# Mutating a nanobody against a bacteriophage replication protein

The target was a replication protein from a bacteriophage origin, possibly a single domain of it: MVKPDAAIQSGSKWGTAEDLTAAEWMFDMVKTIAPSARKPNFAGWANDIRLMRERDGRNHRDMCVLFRWACQDNFWSGNVLSPAKLRDKWTQLEINRNKQQAGVTASKPKLDLTNTDWIYGVDL

The starting nanobody, numbered sequentially along the chain rather than by an antibody scheme, was: EVQLQASGGGLVQAGGSLRLSCAASRSLKSFFETGWYRQAPGKQRELVASIDLFGTTEYPDSVKGRFAISRDNAENTVYLQMNSLKPEDTAVYYCNTELNRFQSFWGQGTQVTVSS

Modelled complex:
Amino acid sequence: MVKPDAAIQSGSKWGTAEDLTAAEWMFDMVKTIAPSARKPNFAGWANDIRLMRERDGRNHRDMCVLFRWACQDNFWSGNVLSPAKLRDKWTQLEINRNKQQAGVTASKPKLDLTNTDWIYGVDL
Amino acid sequence: EVQLQASGGGLVQAGGSLRLSCAASRSLKSFFETGWYRQAPGKQRELVASIDLFGTTEYPDSVKGRFAISRDNAENTVYLQMNSLKPEDTAVYYCNTELNRFQSFWGQGTQVTVSS
Repeated sequence: MVKPDAAIQSGSKWGTAEDLTAAEWMFDMVKTIAPSARKPNFAGWANDIRLMRERDGRNHRDMCVLFRWACQDNFWSGNVLSPAKLRDKWTQLEINRNKQQAGVTASKPKLDLTNTDWIYGVDL
Repeated sequence: EVQLQASGGGLVQAGGSLRLSCAASRSLKSFFETGWYRQAPGKQRELVASIDLFGTTEYPDSVKGRFAISRDNAENTVYLQMNSLKPEDTAVYYCNTELNRFQSFWGQGTQVTVSS
């Protein structure tokens, strides 16, 4: 059955044009880590993104931003290589990103009161 | 490789308007976010406007309501409409695209001078 808003569909898996855009962008991110990565089933990827949007209440920007963070993190870059994995690990990823950002802010002993700008430039 | 060509700068009276253009050498859909930054003499470069793949825009309070960023995917061009210009807006304006944390691309600067 063809869904009215589907830009891509394979069987019961489908997504809108923006779901597909996010999926394609995420695959481009994966290729920066693993240049030999094979093209995924984009109907499946767009479907997982649609489910994150419809069932989990996530928007496309937050999905892409968290995915990018995960792809750039030394530990997570090998573990989050698809929208399905992003969805599965969402809460853990948010917690770890927040800890990384809080760790930079919590480096108060390096906060020299004579020059505060350098504190916010130290980002891991 | 990505090339960005910024244009549209110039001299304008306070209260006037300018429209900056940033043409990319390949599809803007390849990049998550595109934006405009500015740098006045003796100051750090600051974000002026950004737009992402999904059309979400962001502006600092200093320009909100006066500046508008837009993109034309068919022309691979991002625009900055600057209205109600003030002398404080005088700066070199740069466009930037980001693919990821390790890859960003900057255009040449275009001078905007707002006279009182």

All structures and outcomes here were computed rather than measured, with effects on binding inferred from how the predicted interfaces scored.

1. The first mutant changed the nanobody's Phe32 to Leu in CDR1 and Asn100 to Leu in CDR3, and it was superior by the score. Phe32 had rested against the target's Trp25, Arg61, Cys64 and Val65; as the nanobody settled into a new position, the smaller leucine kept Trp25 and Cys64. Asn100 had only grazed the target's Met29, Arg68 and Gln72, whereas Leu100 lay against its Thr32. A nonpolar side chain may suit that partly greasy surface better than an amide, though neither substitution was tested alone. This mutant became the parent sequence.

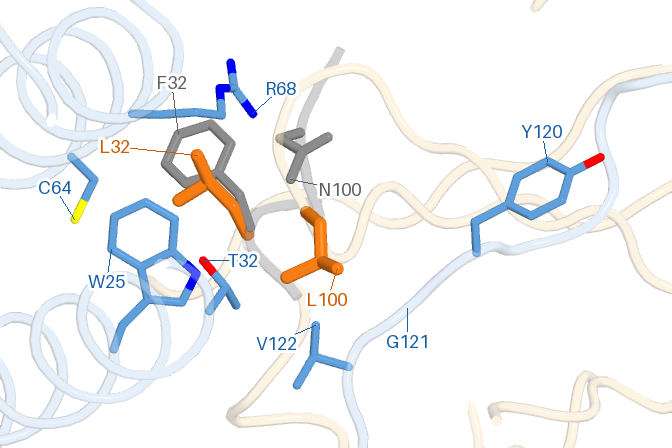
Phe32 to Leu and Asn100 to Leu near target Trp25, Thr32, Cys64 and Arg68, with the old binder laid onto the new pose, old side chains in gray, new ones in orange and target residues in blue. Here and below, any dashes link polar atoms that lie close in one sampled model; the discussion ignores those that don't recur across predictions.

2. Arg26 to Lys in CDR1, Leu53 to Tyr and Phe54 to Ile in CDR2, and Glu98 to Lys in CDR3 together gave a mutant far inferior by the score, with no reliably predicted complex. Arg26 had made no lasting contact, but Leu53 had covered the target's Thr21 and Trp25, and Phe54 had nestled among its Glu18, Thr21, Ala22, His60 and Cys64. Glu98 had formed a salt bridge with target Arg68, which a lysine would be expected to repel. Any of those three changes could have done the damage.

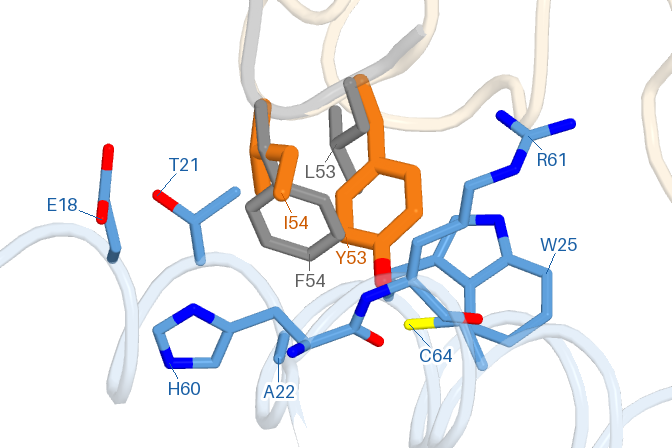
Phe54 to Ile and Leu53 to Tyr, laid onto the earlier pose beside target Glu18, Thr21, Ala22, Trp25, His60 and Cys64.

3. The next mutant carried only Phe54 to Tyr. By the score it was far inferior, and the nanobody could no longer be placed with confidence. Tyrosine adds just a hydroxyl to the ring that had sat between the target's Ala22, His60 and Cys64. That polar tip may have been crowded, or buried without a hydrogen-bonding partner.

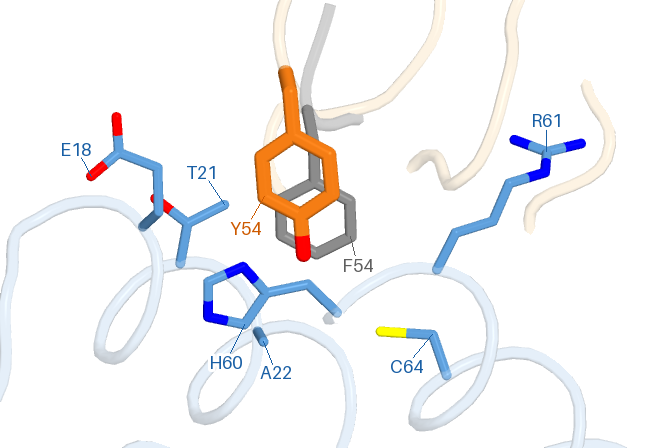
Phe54 to Tyr among target Glu18, Thr21, Ala22, His60, Arg61 and Cys64.

4. Changing Lys29 to Val in CDR1 proved inferior by the score. The lysine had only brushed target Trp25, and the valine brushed both Trp25 and Asp28. The nanobody moved, and its Phe102 picked up the target's Leu124. These contacts did not explain the decline, although removing a positive charge near the acidic Asp28 may have contributed.

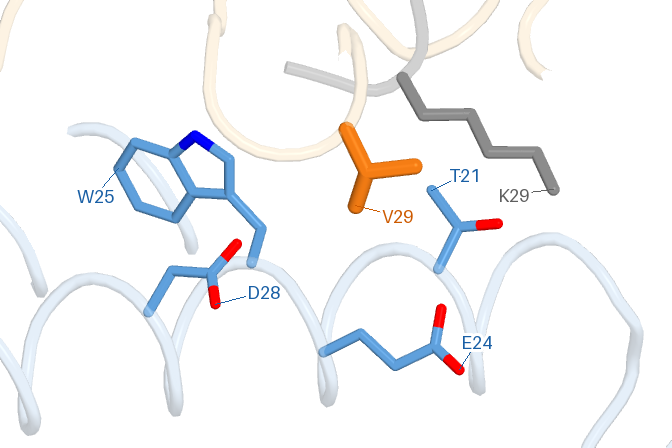
Lys29 to Val near target Thr21, Glu24, Trp25 and Asp28.

5. A mutant combining Asp52 to Gly and Phe54 to Ile in CDR2 with Leu100 to Ala and Phe102 to Asp in CDR3 was far inferior by the score. No dependable binding mode emerged. Glycine could not make Asp52's salt bridge to target Arg61, and isoleucine replaced the flat ring at 54 with a shorter, branched group. The CDR3 changes removed nonpolar bulk that had met the target's Thr32 and Gln72. With so much taken away, the blame could not be apportioned.

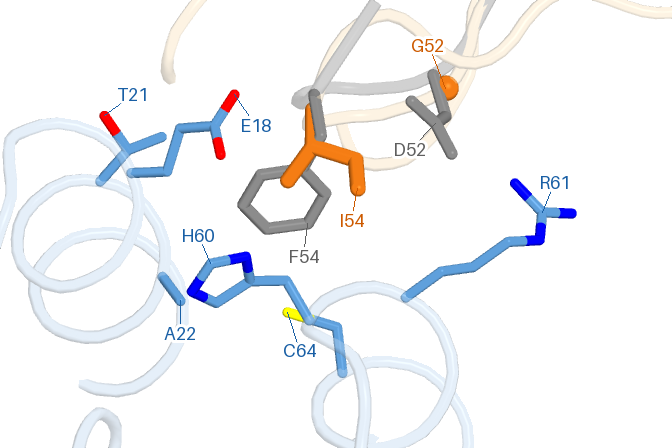
Phe54 to Ile and Asp52 to Gly, laid onto the earlier pose beside target Glu18, Thr21, Ala22, His60, Arg61 and Cys64.

6. Pairing Phe54 to Tyr with Leu100 to Phe gave a far inferior score and an uncertain placement. The tyrosine had produced the same result alone, so it probably sufficed here. Little could be learned about how a ring at 100 would fit against the target's Thr32.

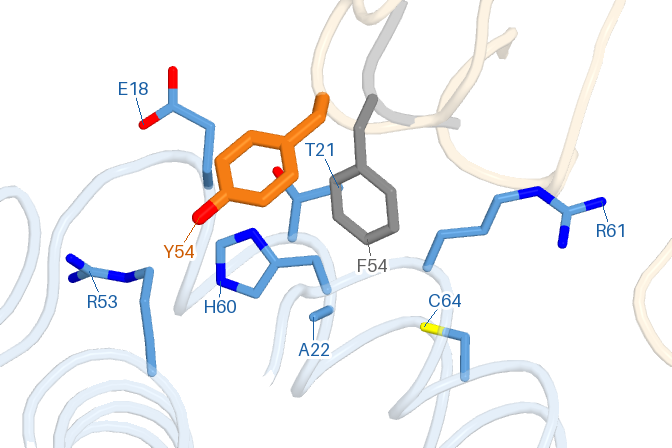
Phe54 to Tyr with target Glu18, Thr21, Ala22, Arg53, His60, Arg61 and Cys64.

7. With Glu33 to Asn in CDR1 and Glu98 to Asp in CDR3, the mutant was superior by the score. Position 33 traded its salt bridge with target Arg61 for a hydrogen bond, while the shorter Asp98 kept the salt bridge to target Arg68. The nanobody repositioned, bringing its Arg101 against the target's Met29 and its Phe102 against the target's Thr32. Shorter side chains may have let CDR3 approach more closely, and Arg61 already had an acidic partner in the nanobody's Asp52. Both substitutions entered the parent sequence.

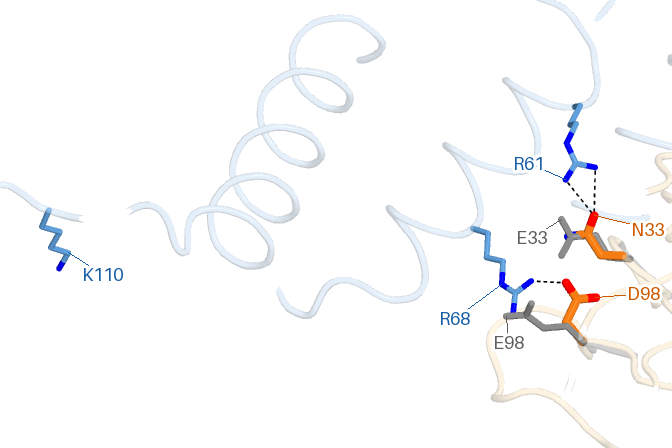
Glu33 to Asn and Glu98 to Asp with target Arg61, Arg68 and Lys110.

8. The single substitution Arg101 to Gln in CDR3 was inferior by the score. The arginine had stretched across the target's Met29, Thr32, Ile33 and Cys71, hydrogen bonding to both the side chain and backbone of Thr32. Glutamine kept much of this, including a main-chain hydrogen bond to target Gln72, but lost Ile33, Cys71 and the bond to the Thr32 backbone. The nanobody's Phe102 also slipped off Thr32. Arginine's reach and extra hydrogen-bond donors seemed useful here.

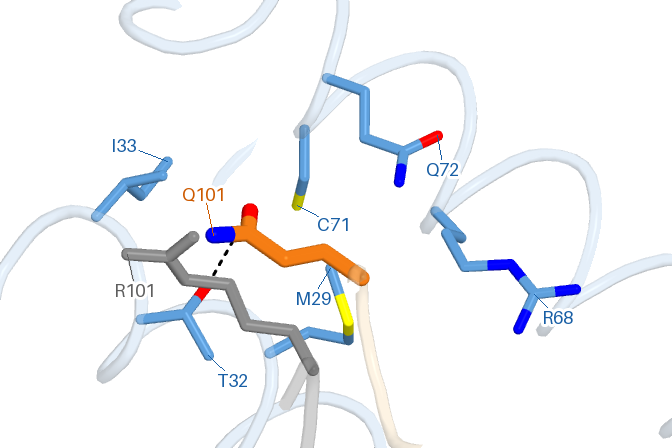
Arg101 to Gln with target Met29, Thr32, Ile33, Arg68, Cys71 and Gln72.

9. Ser104 to Asn, near the end of CDR3, made a mutant that was superior by the score. Neither residue touched the target consistently, so any effect was presumably indirect. The nanobody's Leu32 gained contact with target Val65, and its Gln103 with target Arg68, while Arg101 gave up the target's Ile33, Cys71 and Thr32 backbone. That mixed exchange did not clearly account for the gain. Asn104 was carried forward.

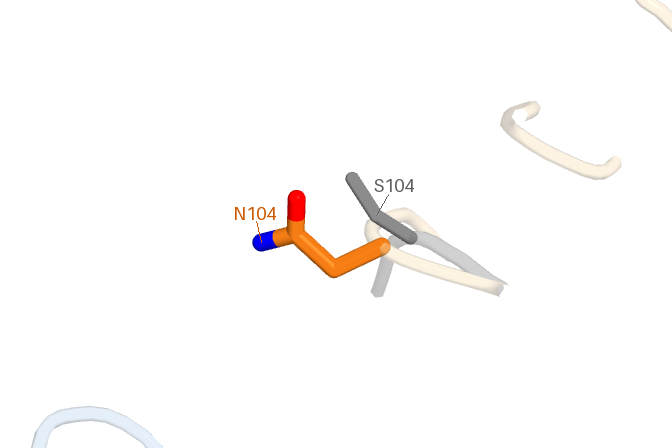
Ser104 to Asn, with the old binder laid onto the new pose and no target residue close enough to draw.

10. Ser30 to Asp in CDR1, Ser50 to Ala and Thr56 to Ser in CDR2, and Gln103 to Leu in CDR3 were jointly superior by the score. Asp30 kept the serine's main-chain hydrogen bond to target Trp25 and came up against target Asp28, despite their like charges. Positions 50 and 56 stayed off the interface, and Leu103 had less contact with target Arg68 than the glutamine had. In the adjusted complex, the nanobody's Lys29 formed a salt bridge with Asp28, its Asp52 leaned against target Arg61, and its Leu100 made a main-chain hydrogen bond to Arg68. Those gains may have outweighed the repulsion, but no one substitution could be credited. All four joined the parent sequence.

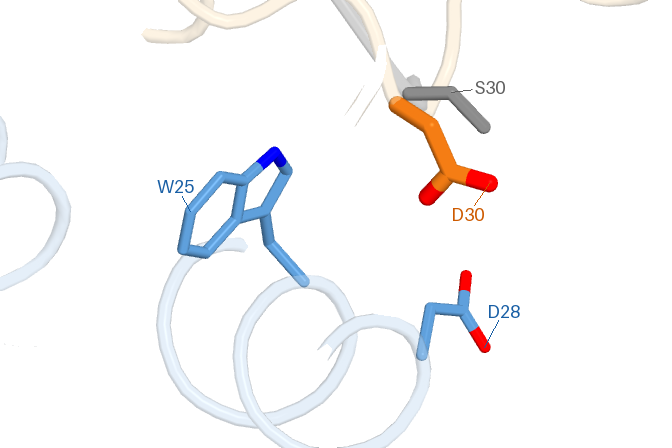
Ser30 to Asp beside target Trp25 and Asp28.

11. Leu100 to Tyr left the mutant essentially level by the score. Both side chains covered the target's Trp25, Asp28, Met29 and Thr32. Tyrosine added a hydrogen bond to Asp28, but the main-chain bond to target Arg68 went, as did the nanobody's Lys29 salt bridge. With smaller exchanges elsewhere in CDR1 and CDR3, gains and losses apparently cancelled, and the parent sequence kept its leucine.

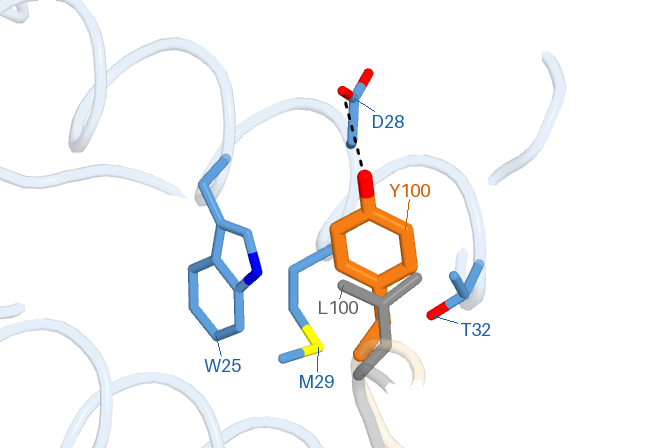
Leu100 to Tyr against target Trp25, Asp28, Met29 and Thr32.

12. The mutant bearing Leu53 to Ile, Phe54 to Gly, Asp98 to Gly and Leu103 to Gly came out far inferior by the score, without a trustworthy model of the complex. It lacked both the ring at 54 and the acid that had paired with target Arg68, which were the likeliest causes. The reshaped side chain beside target Trp25 and the extra flexibility from the glycines could also have mattered.

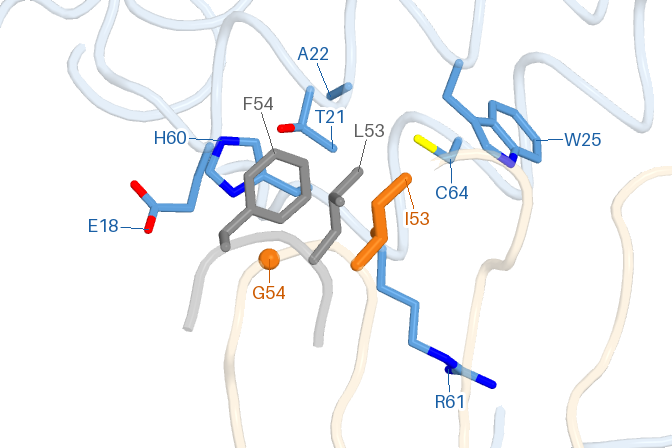
Phe54 to Gly and Leu53 to Ile with target Glu18, Thr21, Ala22, Trp25, His60, Arg61 and Cys64.

13. Asn33 to Ile, Phe54 to Trp, Phe102 to Tyr and Leu103 to Pro together were inferior by the score. Tryptophan kept all of the phenylalanine's neighbors and added a hydrogen bond to the backbone of target Glu18, so size alone probably did not explain the earlier trouble with Tyr54. Ile33 lay against target Arg61, which the asparagine had by then only skimmed. Position 102 was off the interface before and after, Pro103 lost a faint contact with target Arg68, and the nanobody's Asp30 drew away from target Asp28. The contacts pointed to no clear culprit.

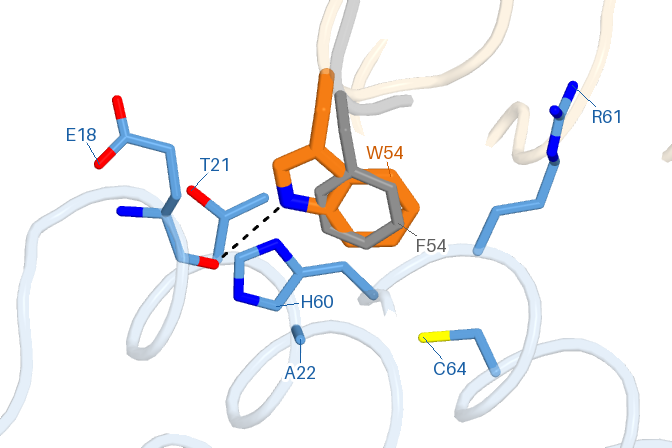
Phe54 to Trp among target Glu18, Thr21, Ala22, His60, Arg61 and Cys64.

14. Combining Asp52 to Glu with Asp98 to Gly was far inferior by the score and left the binding mode unresolved. These aspartates had formed the salt bridges to the target's Arg61 and Arg68. Glycine removed one charge outright, while glutamate kept the other but may have been too long to place it well. Either could have been responsible.

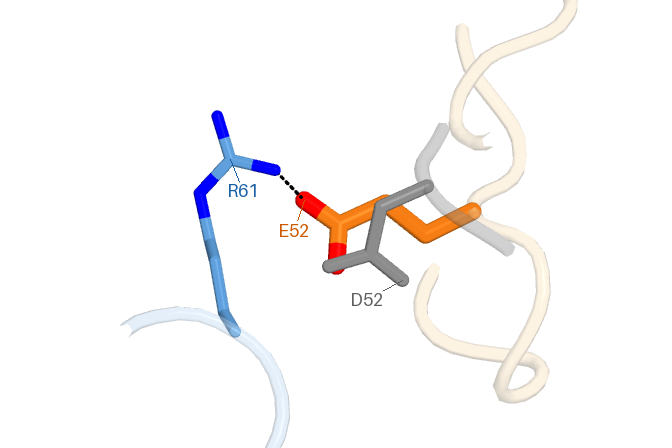
Asp52 to Glu beside target Arg61.

15. For Leu100 to Pro with Phe102 to Tyr, the score was far inferior. Proline lost the leucine's hold on the target's Trp25, Asp28, Met29 and Thr32, along with the main-chain bond to its Arg68. As the nanobody moved, its Lys29 and Asp30 also let go of Asp28 and Trp25. Position 102 made no lasting contact with either residue, so suspicion fell on the proline, which restricts a loop's shape and has no backbone NH to donate.

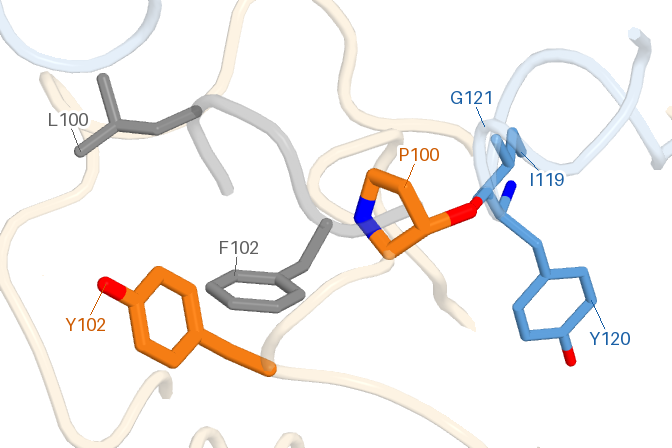
Leu100 to Pro and Phe102 to Tyr near target Ile119, Tyr120 and Gly121, with the old binder laid onto the new pose.

16. Asp52 to Tyr, together with Phe102 to Tyr, yielded a mutant far inferior by the score, for which no convincing complex was predicted. A bulky neutral ring could not replace the aspartate's salt bridge to target Arg61. Since Phe102 had been clear of the target, the change at 52 was the more probable cause.

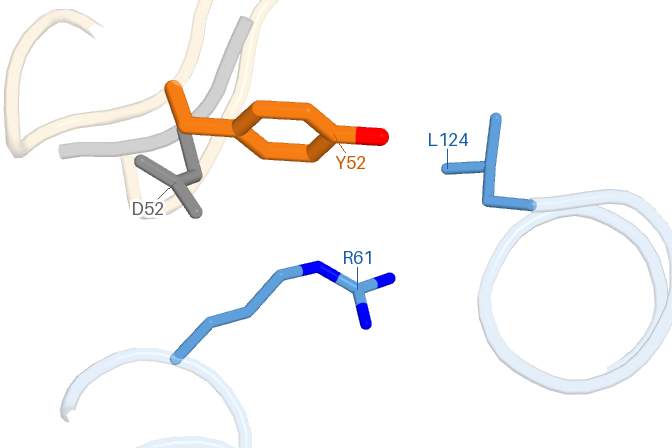
Asp52 to Tyr with target Arg61 and Leu124.

17. The mutant with Asp30 to Glu and Leu103 to Phe was inferior by the score. Glu30 kept the main-chain bond to target Trp25 and remained near the like-charged Asp28, but no longer rested against it. Phe103 made fuller contact with target Arg68, yet the nanobody shifted and its Lys29 lost the salt bridge to Asp28. Keeping the repulsion while losing that attraction may explain the result.

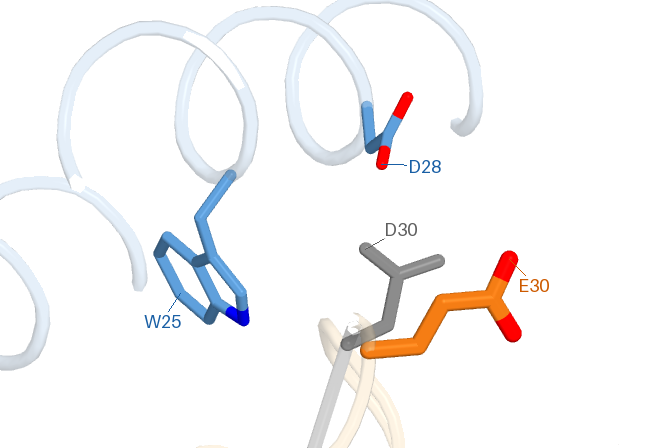
Asp30 to Glu beside target Trp25 and Asp28.

The best design overall was mutant 10, far superior to the starting nanobody by the score and with a confidently predicted interface: EVQLQASGGGLVQAGGSLRLSCAASRSLKDFLNTGWYRQAPGKQRELVAAIDLFGSTEYPDSVKGRFAISRDNAENTVYLQMNSLKPEDTAVYYCNTDLLRFLNFWGQGTQVTVSS

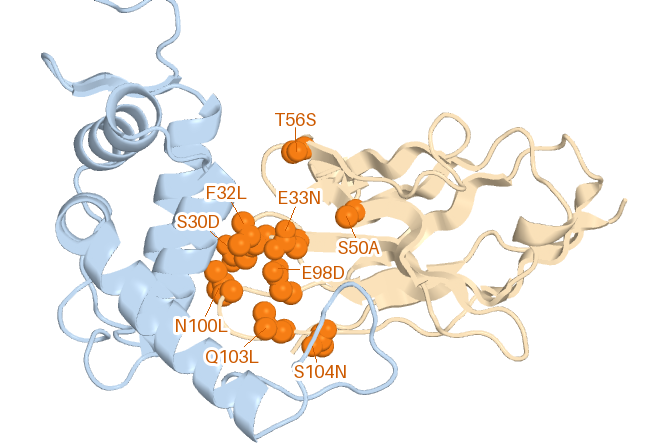
The whole final complex, with the target in pale blue, the binder in pale orange and side chains that differ from the start as orange spheres.

The predictions favored a nonpolar core against the target's helices. Nanobody Phe54 sat among target Glu18, Thr21, Ala22, His60, Arg61 and Cys64, while nanobody Leu32, Leu53 and Leu100 surrounded target Trp25. Tyrosine did about as well as leucine at 100. In the framework, Tyr37 met the target's Leu113, a contact no mutant tested.

Around that core, the favored design matched charges: nanobody Asp52 with target Arg61, Asp98 with Arg68, and Lys29 with Asp28. The nanobody's Arg101 reached along target Met29, Thr32 and Gln72, and main-chain hydrogen bonds from positions 30, 100 and 101 completed the interface.

The single substitutions argued against tyrosine at 54, valine at 29 and glutamine at 101. Less directly, the combined mutants argued against non-aromatic residues at 54, proline at 100 and removing the acid at 52 or 98. For this target, the predictions favored keeping the ring at 54 and those charge pairs, and refining the loop positions around them.